# Reading a nanobody interface on a minor tail protein

The target, a Phyllobacteriaceae minor tail protein (possibly one domain of it): MLIREQVRTLLAAAAPPGWNVQKGNGRALPEPSVCPCIVVAIPNESVSRGAQRKRREPRLTVSAFIAETVGGDDQCDDASIWIEAALDADPTLGGVCQDCTHVESSVTPYPGGERPIWELSLTYHLRVS

The starting binder, a 121-residue nanobody: QVQLVESGGGMVQPGGSLRLSCAASGFTVNDYYMHWVRRAPGKGPEWVSTIFPGGRFTSYADSVEGRFTISRDNAKNTLYLQMNSLKPEDTALYYCAKHKEDNGYGNDAYWGQGTQVTVSS

Predicted structure:
């Protein structure tokens, strides 16, 4: 099962109206016209080996991008609430992992132009059998 | 055909309470994520609360946590928003919303016409 696709499906179902979940895992800042939006990525995966099995422990990054001149940071805070609620409701993410644990969050402004973009970044540690 | 009809709005003094209703037809409320969204004068839409399919989980915007409660009555196929300790900044047109079941990652939704809540000091 593709982990990114399952997470995109889960978040698309949970998102309040007006949010778009992007199909790609691009790393470029989205244009303000497609915000608010979600980008799901697995940038790096750590691999550890037990006695006679391989364990996969990828990092899942969920980025929410909000294009607002006023209140973008507040909207990031609200987005973290509903995103975390959606992922926490099923730690197996519909059966694609054994465990999904939130390990980091950050909010980054990208100033410039008349519509600055705010990025909420949520990082999860996954254990995949 | 999906219909959502909000009601229960009105004028209330700060500290007061109101219960909003969203009567739904054309689908079973319990099967879907359902949302309350509000639009204050001169502002864009602001997410307020979400109830999960099956109703086991709810989430709230930080500005309303502890004061508002989302719920549903499956027998009446109706969504509610109980609003307590109302503040002037809660003044807005309140909508309930449901995702359309069309494909993928688009975020089309059905909306009701909204119900006005006015908290005047």
């Amino acid at each position: 099962m593709l982990i990114r696709e399952q997470v995109r499906t889960l978040l698309a179902a949970a998102a309040p109206p007006g949010w778009n979940v992007q199909k790609g895992n691009g790393r470029a800042l989205p244009e303000p016209s497609v915000c608010p939006c979600i980008v799901v990525a697995i940038p790096n995966e750590s691999v550890s080996r037990g006695a006679q099995r391989k364990r996969r422990e990828p990092r899942l990054t969920v980025s929410a991008f909000i294009a607002e001149t006023v209140g973008g940071d507040d909207q990031c805070d609200d987005a973290s609430i509903w995103i975390e609620a959606a992922l926490d409701a099923d730690p197996t993410l519909g059966g694609v992992c054994q465990d999904c644990t939130h390990v980091e969050s950050s909010v980054t402004p990208y100033p410039g132009g008349e519509r600055p973009i705010w990025e909420l970044s949520l990082t999860y540690h996954l254990r995949v059998s | 055909q999906v219909q959502l009809v909000e009601s229960g709005g009105g004028m209330v003094q700060p500290g007061g309470s109101l219960r909003l209703s969203c009567a739904a037809s054309g689908f079973t409320v319990n099967d879907y994520y359902m949302h309350w969204v509000r639009r204050a004068p001169g502002k864009g839409p602001e997410w307020v609360s979400t109830i999960f399919p099956g109703g086991r989980f709810t989430s709230y915007a930080d500005s309303v946590e502890g004061r508002f409660t989302i719920s549903r009555d499956n027998a009446k196929n109706t969504l509610y928003l109980q609003m307590n300790s109302l503040k002037p900044e809660d003044t807005a047109l309140y909508y309930c919303a449901k995702h359309k079941e069309d494909n993928g990652y688009g975020n089309d939704a059905y909306w009701g016409q909204g119900t006005q809540v006015t908290v005047s000091s």

The site comprised a target loop, Ala15 to Lys23, the helix leading into it, and a second helical stretch from Asp78 to Ala89. The binder's His35, Val37, Ala97, Asn107, Ala109 and Trp111 surrounded target Pro17, while its Trp47, Phe52 and Phe57 lay against the second helix. Numbering is sequential along each chain, with no antibody scheme applied.

Every structure and binding outcome here was computed, and none was measured. In each round, swaps were made on the template, meaning the best design so far, and judged against it.

## CDR3 and CDR1 along the target loop

Round 1 tried G106N in CDR3, where the glycine only grazed target Asn20. The swap rendered the binder more potent in predicted binding, and the variant became the template. Asn106 had no persistent target contact, and binder Tyr105 lost its backbone hydrogen bond with target Val21, so the contacts did not explain the gain.

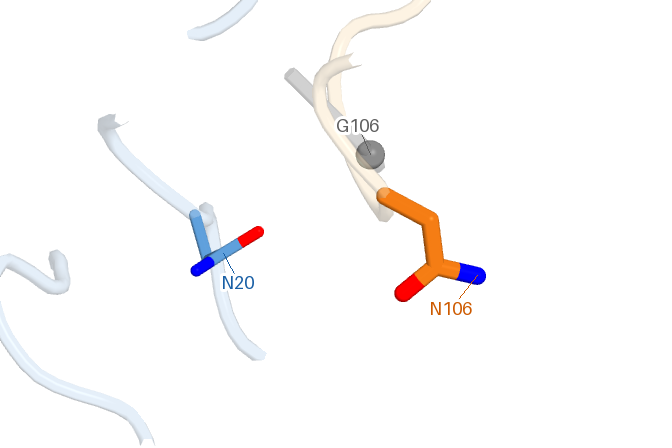
G106N beside target Asn20, with the old side chain in gray, the new one in orange and target residues in blue. Here and below, any dashes link polar atoms that lie close in one sampled model; only those that persist from model to model count as bonds in the text.

Round 2 combined H99T+N106G in CDR3. Binder His99 had hydrogen-bonded to the backbone of target Ala12 and Ala15, while Asn106 had no regular partner. Following these swaps, the complex showed severely impaired predicted binding, and the binder could not be placed reliably. The starting design had docked with Gly106, so suspicion fell on Thr99, probably too short to reach the target backbone.

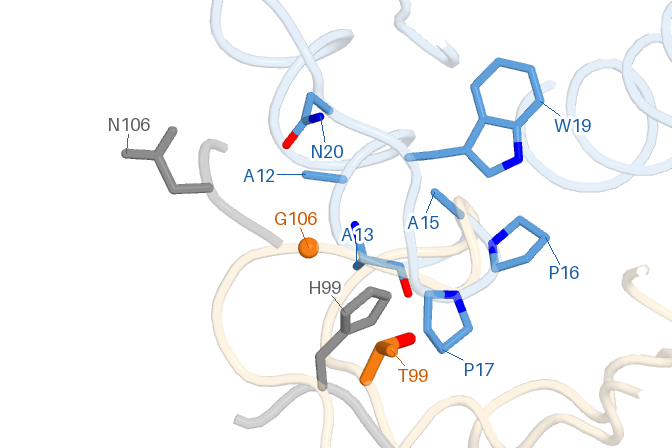
H99T+N106G laid onto the earlier design's pose, near target Ala12, Ala15 and Asn20.

Round 3 tested Y105T. The template's tyrosine hydrogen-bonded to target Glu5 and rested against Arg8, Val21 and Lys23. Introducing threonine lowered predicted binding. Only the Lys23 contact survived, suggesting that a short, branched side chain could not span the gap between helix and loop.

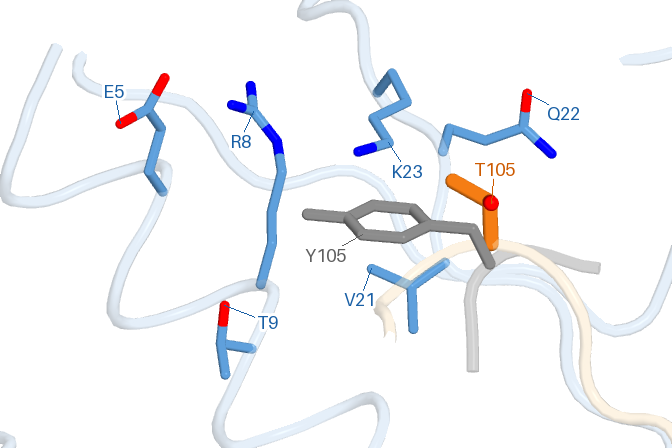
Y105T with target Glu5, Arg8, Val21 and Lys23.

Round 4 made H35V in CDR1, where histidine hydrogen-bonded to the backbone of target Ala15 and pressed against Pro16 and Pro17. The predicted outcome for target engagement was a large loss. No dependable binding arrangement emerged. Valine has neither a side-chain hydrogen bond donor nor a flat ring to set against prolines, and either absence could have mattered.

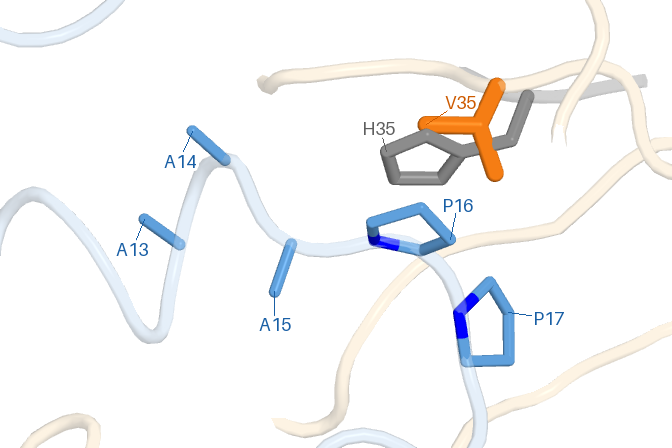
H35V with target Ala15, Pro16 and Pro17.

Round 5 put D102I+Y105T on the binder. Asp102 had only brushed target Ala13, whereas Tyr105 reached target Glu5, Arg8, Val21 and Lys23. Predicted affinity decreased relative to the template. Ile102 skimmed target Thr9 and Ala13, and Thr105 again kept only Lys23. The result resembled Y105T alone, with no evident rescue from isoleucine.

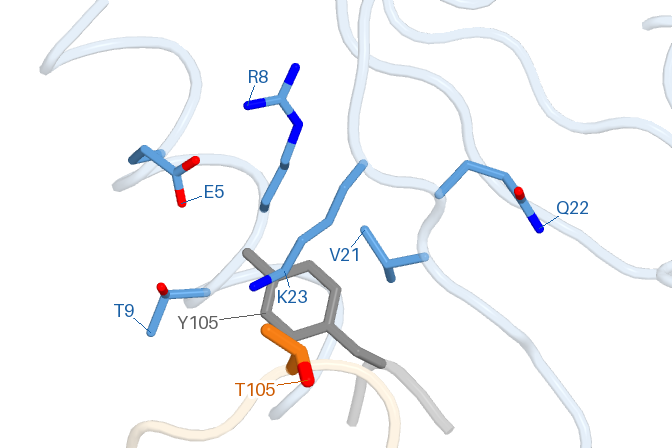
The Y105T swap of this pair, with target Glu5, Arg8, Val21 and Lys23.

## CDR2 and the pocket around target Pro17

Round 6 paired F57W+N106Y. Phe57 in CDR2 had leaned on target Ala89, and binder Asn106 had no lasting contact. Benchmarked against the template, the variant ranked far lower for predicted binding. Its position on the target was uncertain. Both swaps added bulk, so crowding was plausible, but neither could be blamed individually.

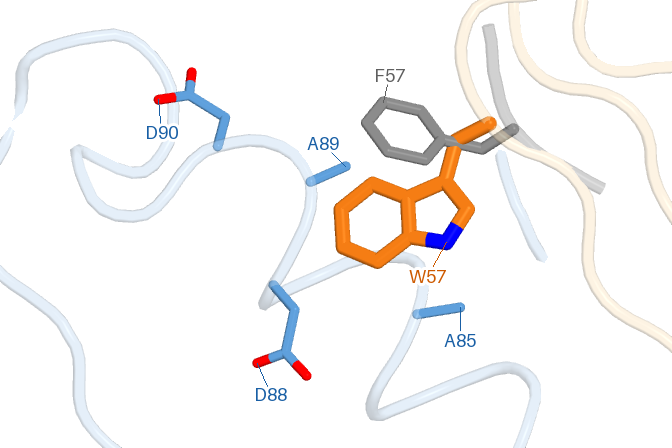
F57W near target Ala85, Asp88, Ala89 and Asp90.

Round 7 tried A109N, at a CDR3 alanine touching target Pro17. The swap rendered the binder less potent in the prediction. Asn109 still met Pro17, but binder His99 lost its hydrogen bond to target Ala15 and settled against Ala12. Binder Asp62 also came near the like charges of target Asp77 and Asp78. The larger, polar side chain may have nudged the whole binder into a poorer position.

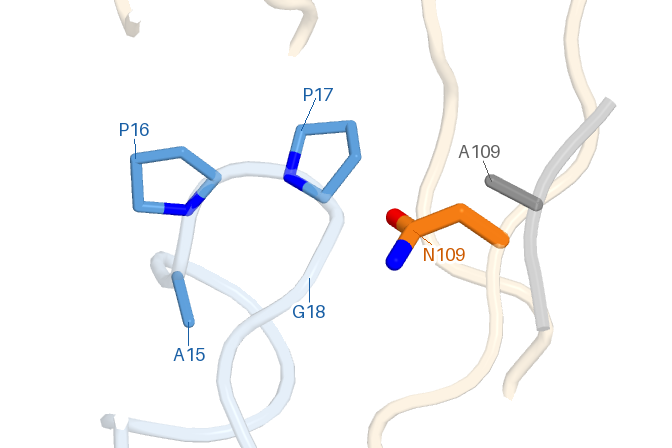
A109N beside target Pro16, Pro17 and Gly18.

Round 8 made A97R, at another binder alanine facing target Pro17. Following the swap, modelled binding was greatly impaired, and no convincing docking was found. Arginine probably did not fit the snug space around the proline, where burying a charge would also be costly.

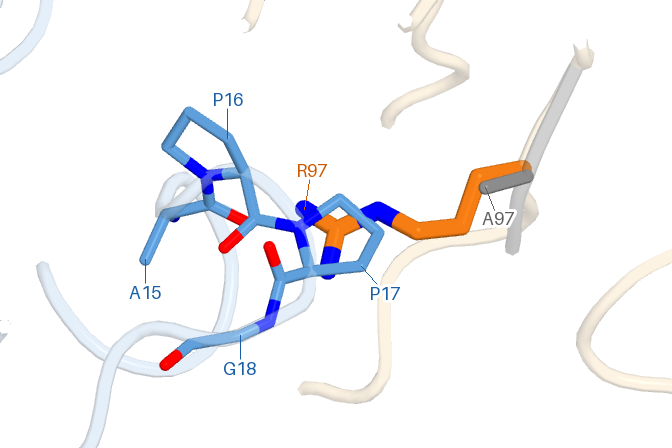
A97R laid onto the earlier design's pose, with target Ala15 through Gly18.

Round 9 tested F52W in CDR2, where phenylalanine covered target Ala85, Ala86 and Ala89. Introducing tryptophan sharply lowered predicted binding and left the binder without a well-defined placement. Alanines give a helix a shallow, nonpolar face, which apparently accommodated a phenyl ring better than the larger indole.

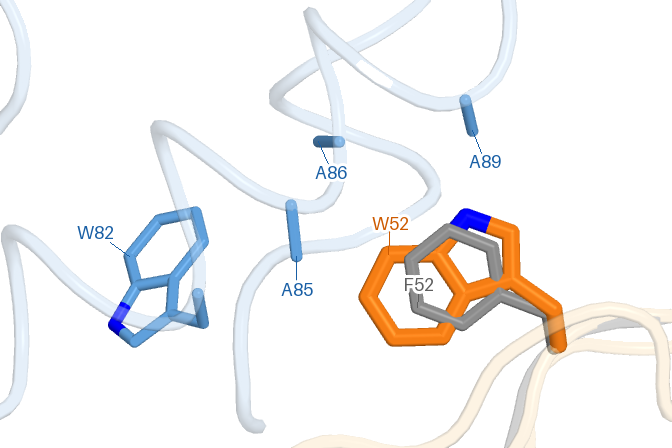
F52W with target Trp82, Ala85, Ala86 and Ala89.

Round 10 combined G54N+H99R. Gly54 in CDR2 had no consistent target contact, while binder His99 hydrogen-bonded to the backbone of target Ala12 and Ala15. The predicted outcome for engagement was an improvement, and both swaps joined G106N in the template.

Arg99 kept the hydrogen bond to Ala12 and lay against Ala12 and Ala15, while Asn54 found no stable partner. Arginine is long, flexible and well suited to donating hydrogen bonds to backbone carbonyls near a helix end. That made it the likelier contributor, although neither swap was tested alone.

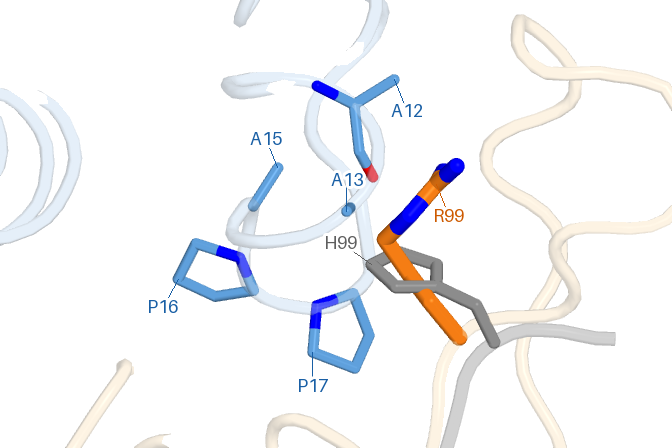
H99R with target Ala12, Ala15 and Pro16.

Round 11 placed F57L+T58A in CDR2. Phe57 had rested on target Ala89, and Thr58 made no sustained contact. Computed affinity increased relative to the template, so both swaps were carried forward. Leu57 only grazed Ala89, and Ala58 had no regular partner either. The contacts did not account for the gain or reveal which swap produced it.

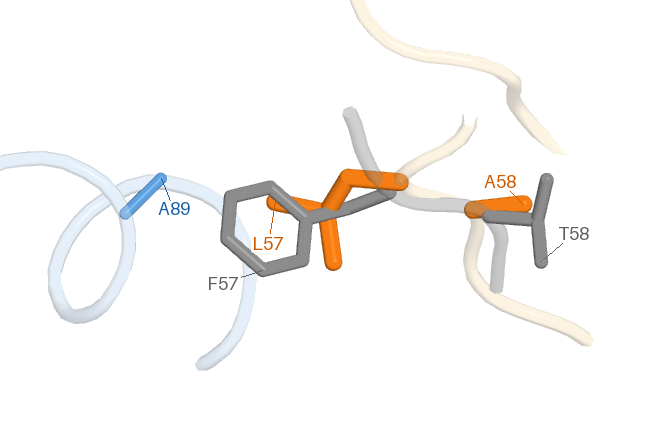
F57L+T58A near target Ala89.

## The target loop and its preceding helix

Round 12 tried R99M+N107I. In this template, Arg99 hydrogen-bonded to the backbone of target Ala12, Pro16 and Trp19 and touched Ala15. Binder Asn107 sat against target Pro17 and Trp19, with its backbone hydrogen-bonded to Asn20. Against the template, the variant ranked far lower for predicted binding, and it yielded no trustworthy complex. Methionine cannot replace arginine's hydrogen bond donors, and branched isoleucine may have fitted the loop poorly, but the effects were not separated.

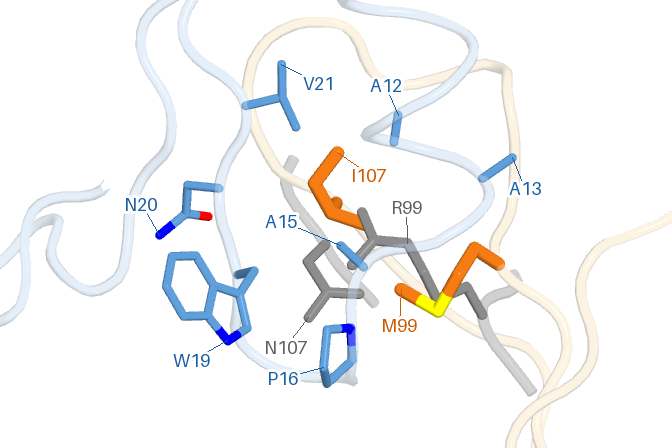
R99M+N107I with target Ala12, Pro16, Trp19 and Asn20.

Round 13 paired Y33F+Y105M. Tyr33 in CDR1 covered target Ala13 and Ala14, while binder Tyr105 hydrogen-bonded to target Glu5 and contacted Arg8 and Val21 through Lys23. The pair rendered the binder neither appreciably more nor less potent in the prediction, and the template stayed.

Phe33 kept the same contacts, suggesting that they did not need the hydroxyl. Met105 only brushed target Asn20 and Val21, so the contacts did not explain why this pair held level when Y105T had not. Perhaps a long side chain suited CDR3 better than threonine, or perhaps Phe33 offset a loss.

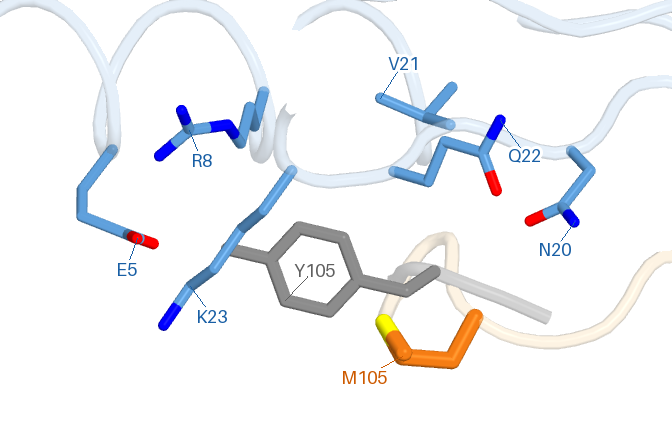
Y105M with target Glu5, Arg8, Asn20, Val21 and Lys23.

Round 14 made A97L, replacing the binder's methyl group against target Pro17. Following the swap, the complex showed heavily impaired predicted binding. Leu97 still touched Pro17, but binder Trp111 no longer did. Together with A97R, this pointed to size as the problem, since even an uncharged side chain seemed to crowd a neighbor off the proline.

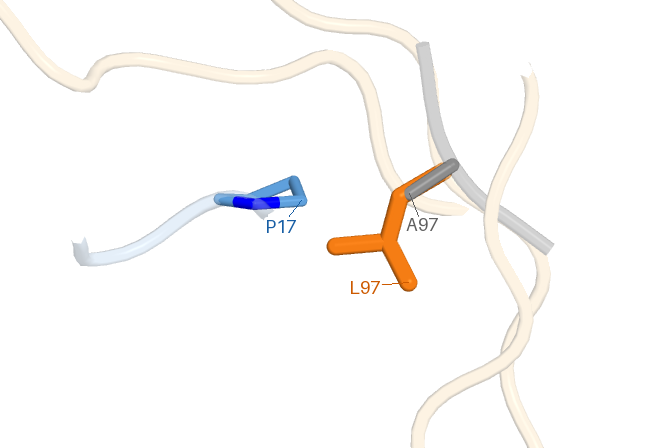
A97L beside target Pro17.

Round 15 combined H35I+N107M. Binder His35 had hydrogen-bonded to the backbone of target Ala15 and contacted Pro16 and Pro17, while binder Asn107 met target Pro17, Trp19 and Asn20. Introducing the pair lowered predicted binding substantially, and the binder's orientation could not be established. The result echoed H35V, consistent with aliphatic side chains being poor substitutes for this histidine, though Met107 may have contributed.

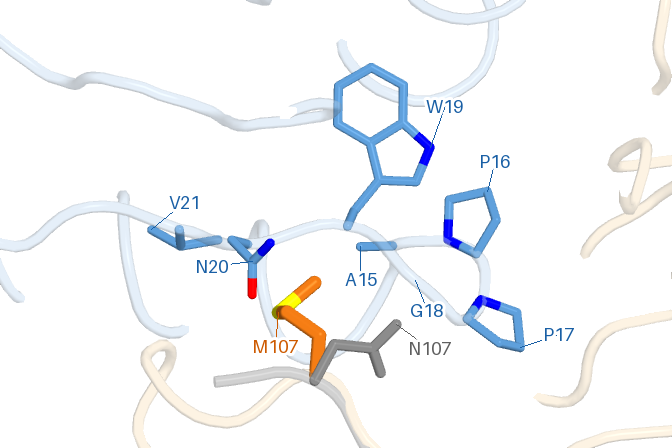
N107M with target Pro17, Trp19 and Asn20.

## The whole interface

The best design came from round 11 and carried G54N+F57L+T58A+H99R+G106N. Its predicted binding was far better than the starting design's, with moderate confidence in the modelled interface.

Its sequence: QVQLVESGGGMVQPGGSLRLSCAASGFTVNDYYMHWVRRAPGKGPEWVSTIFPNGRLASYADSVEGRFTISRDNAKNTLYLQMNSLKPEDTALYYCAKRKEDNGYNNDAYWGQGTQVTVSS

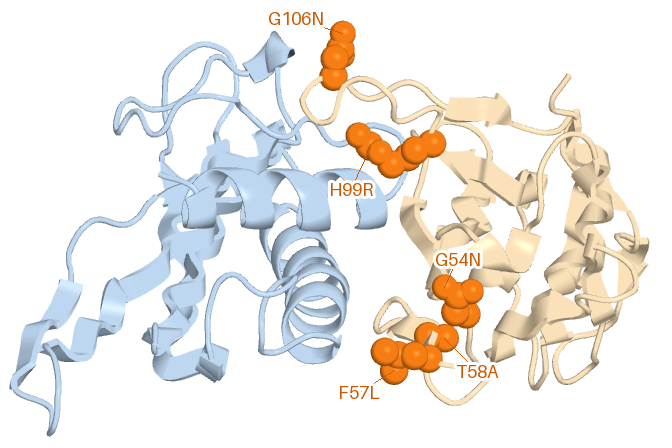
The final complex, with the target in pale blue, the binder in pale orange and side chains that differ from the start as orange spheres.

The predictions favored a close-fitting pocket around target Pro17, with small alanines at binder positions 97 and 109. Beside it, they favored side chains able to hydrogen-bond to the target backbone: histidine at 35, and arginine, or previously histidine, at 99. Binder Asn107 also lined the loop, though it was only ever changed alongside another swap. The framework's Val37, Trp47 and Trp111 supplied nonpolar contacts and were never varied.

Farther out, the predictions favored binder Phe52 on the target's alanine-rich helix, with an aromatic ring retained at 33. Tyrosine at 105 made the broadest contacts of the residues tried there, although methionine was tolerated alongside Y33F. The binder's Asn54, Leu57, Ala58 and Asn106 all arrived in improved designs despite little or no target contact, so the rim looked worth exploring.

The changes to avoid, by these predictions, were extra bulk at binder positions 52, 97 and 109, threonine at 105, the F57W+N106Y pair, and side chains at 35 or 99 that cannot reach and hydrogen-bond to the target backbone.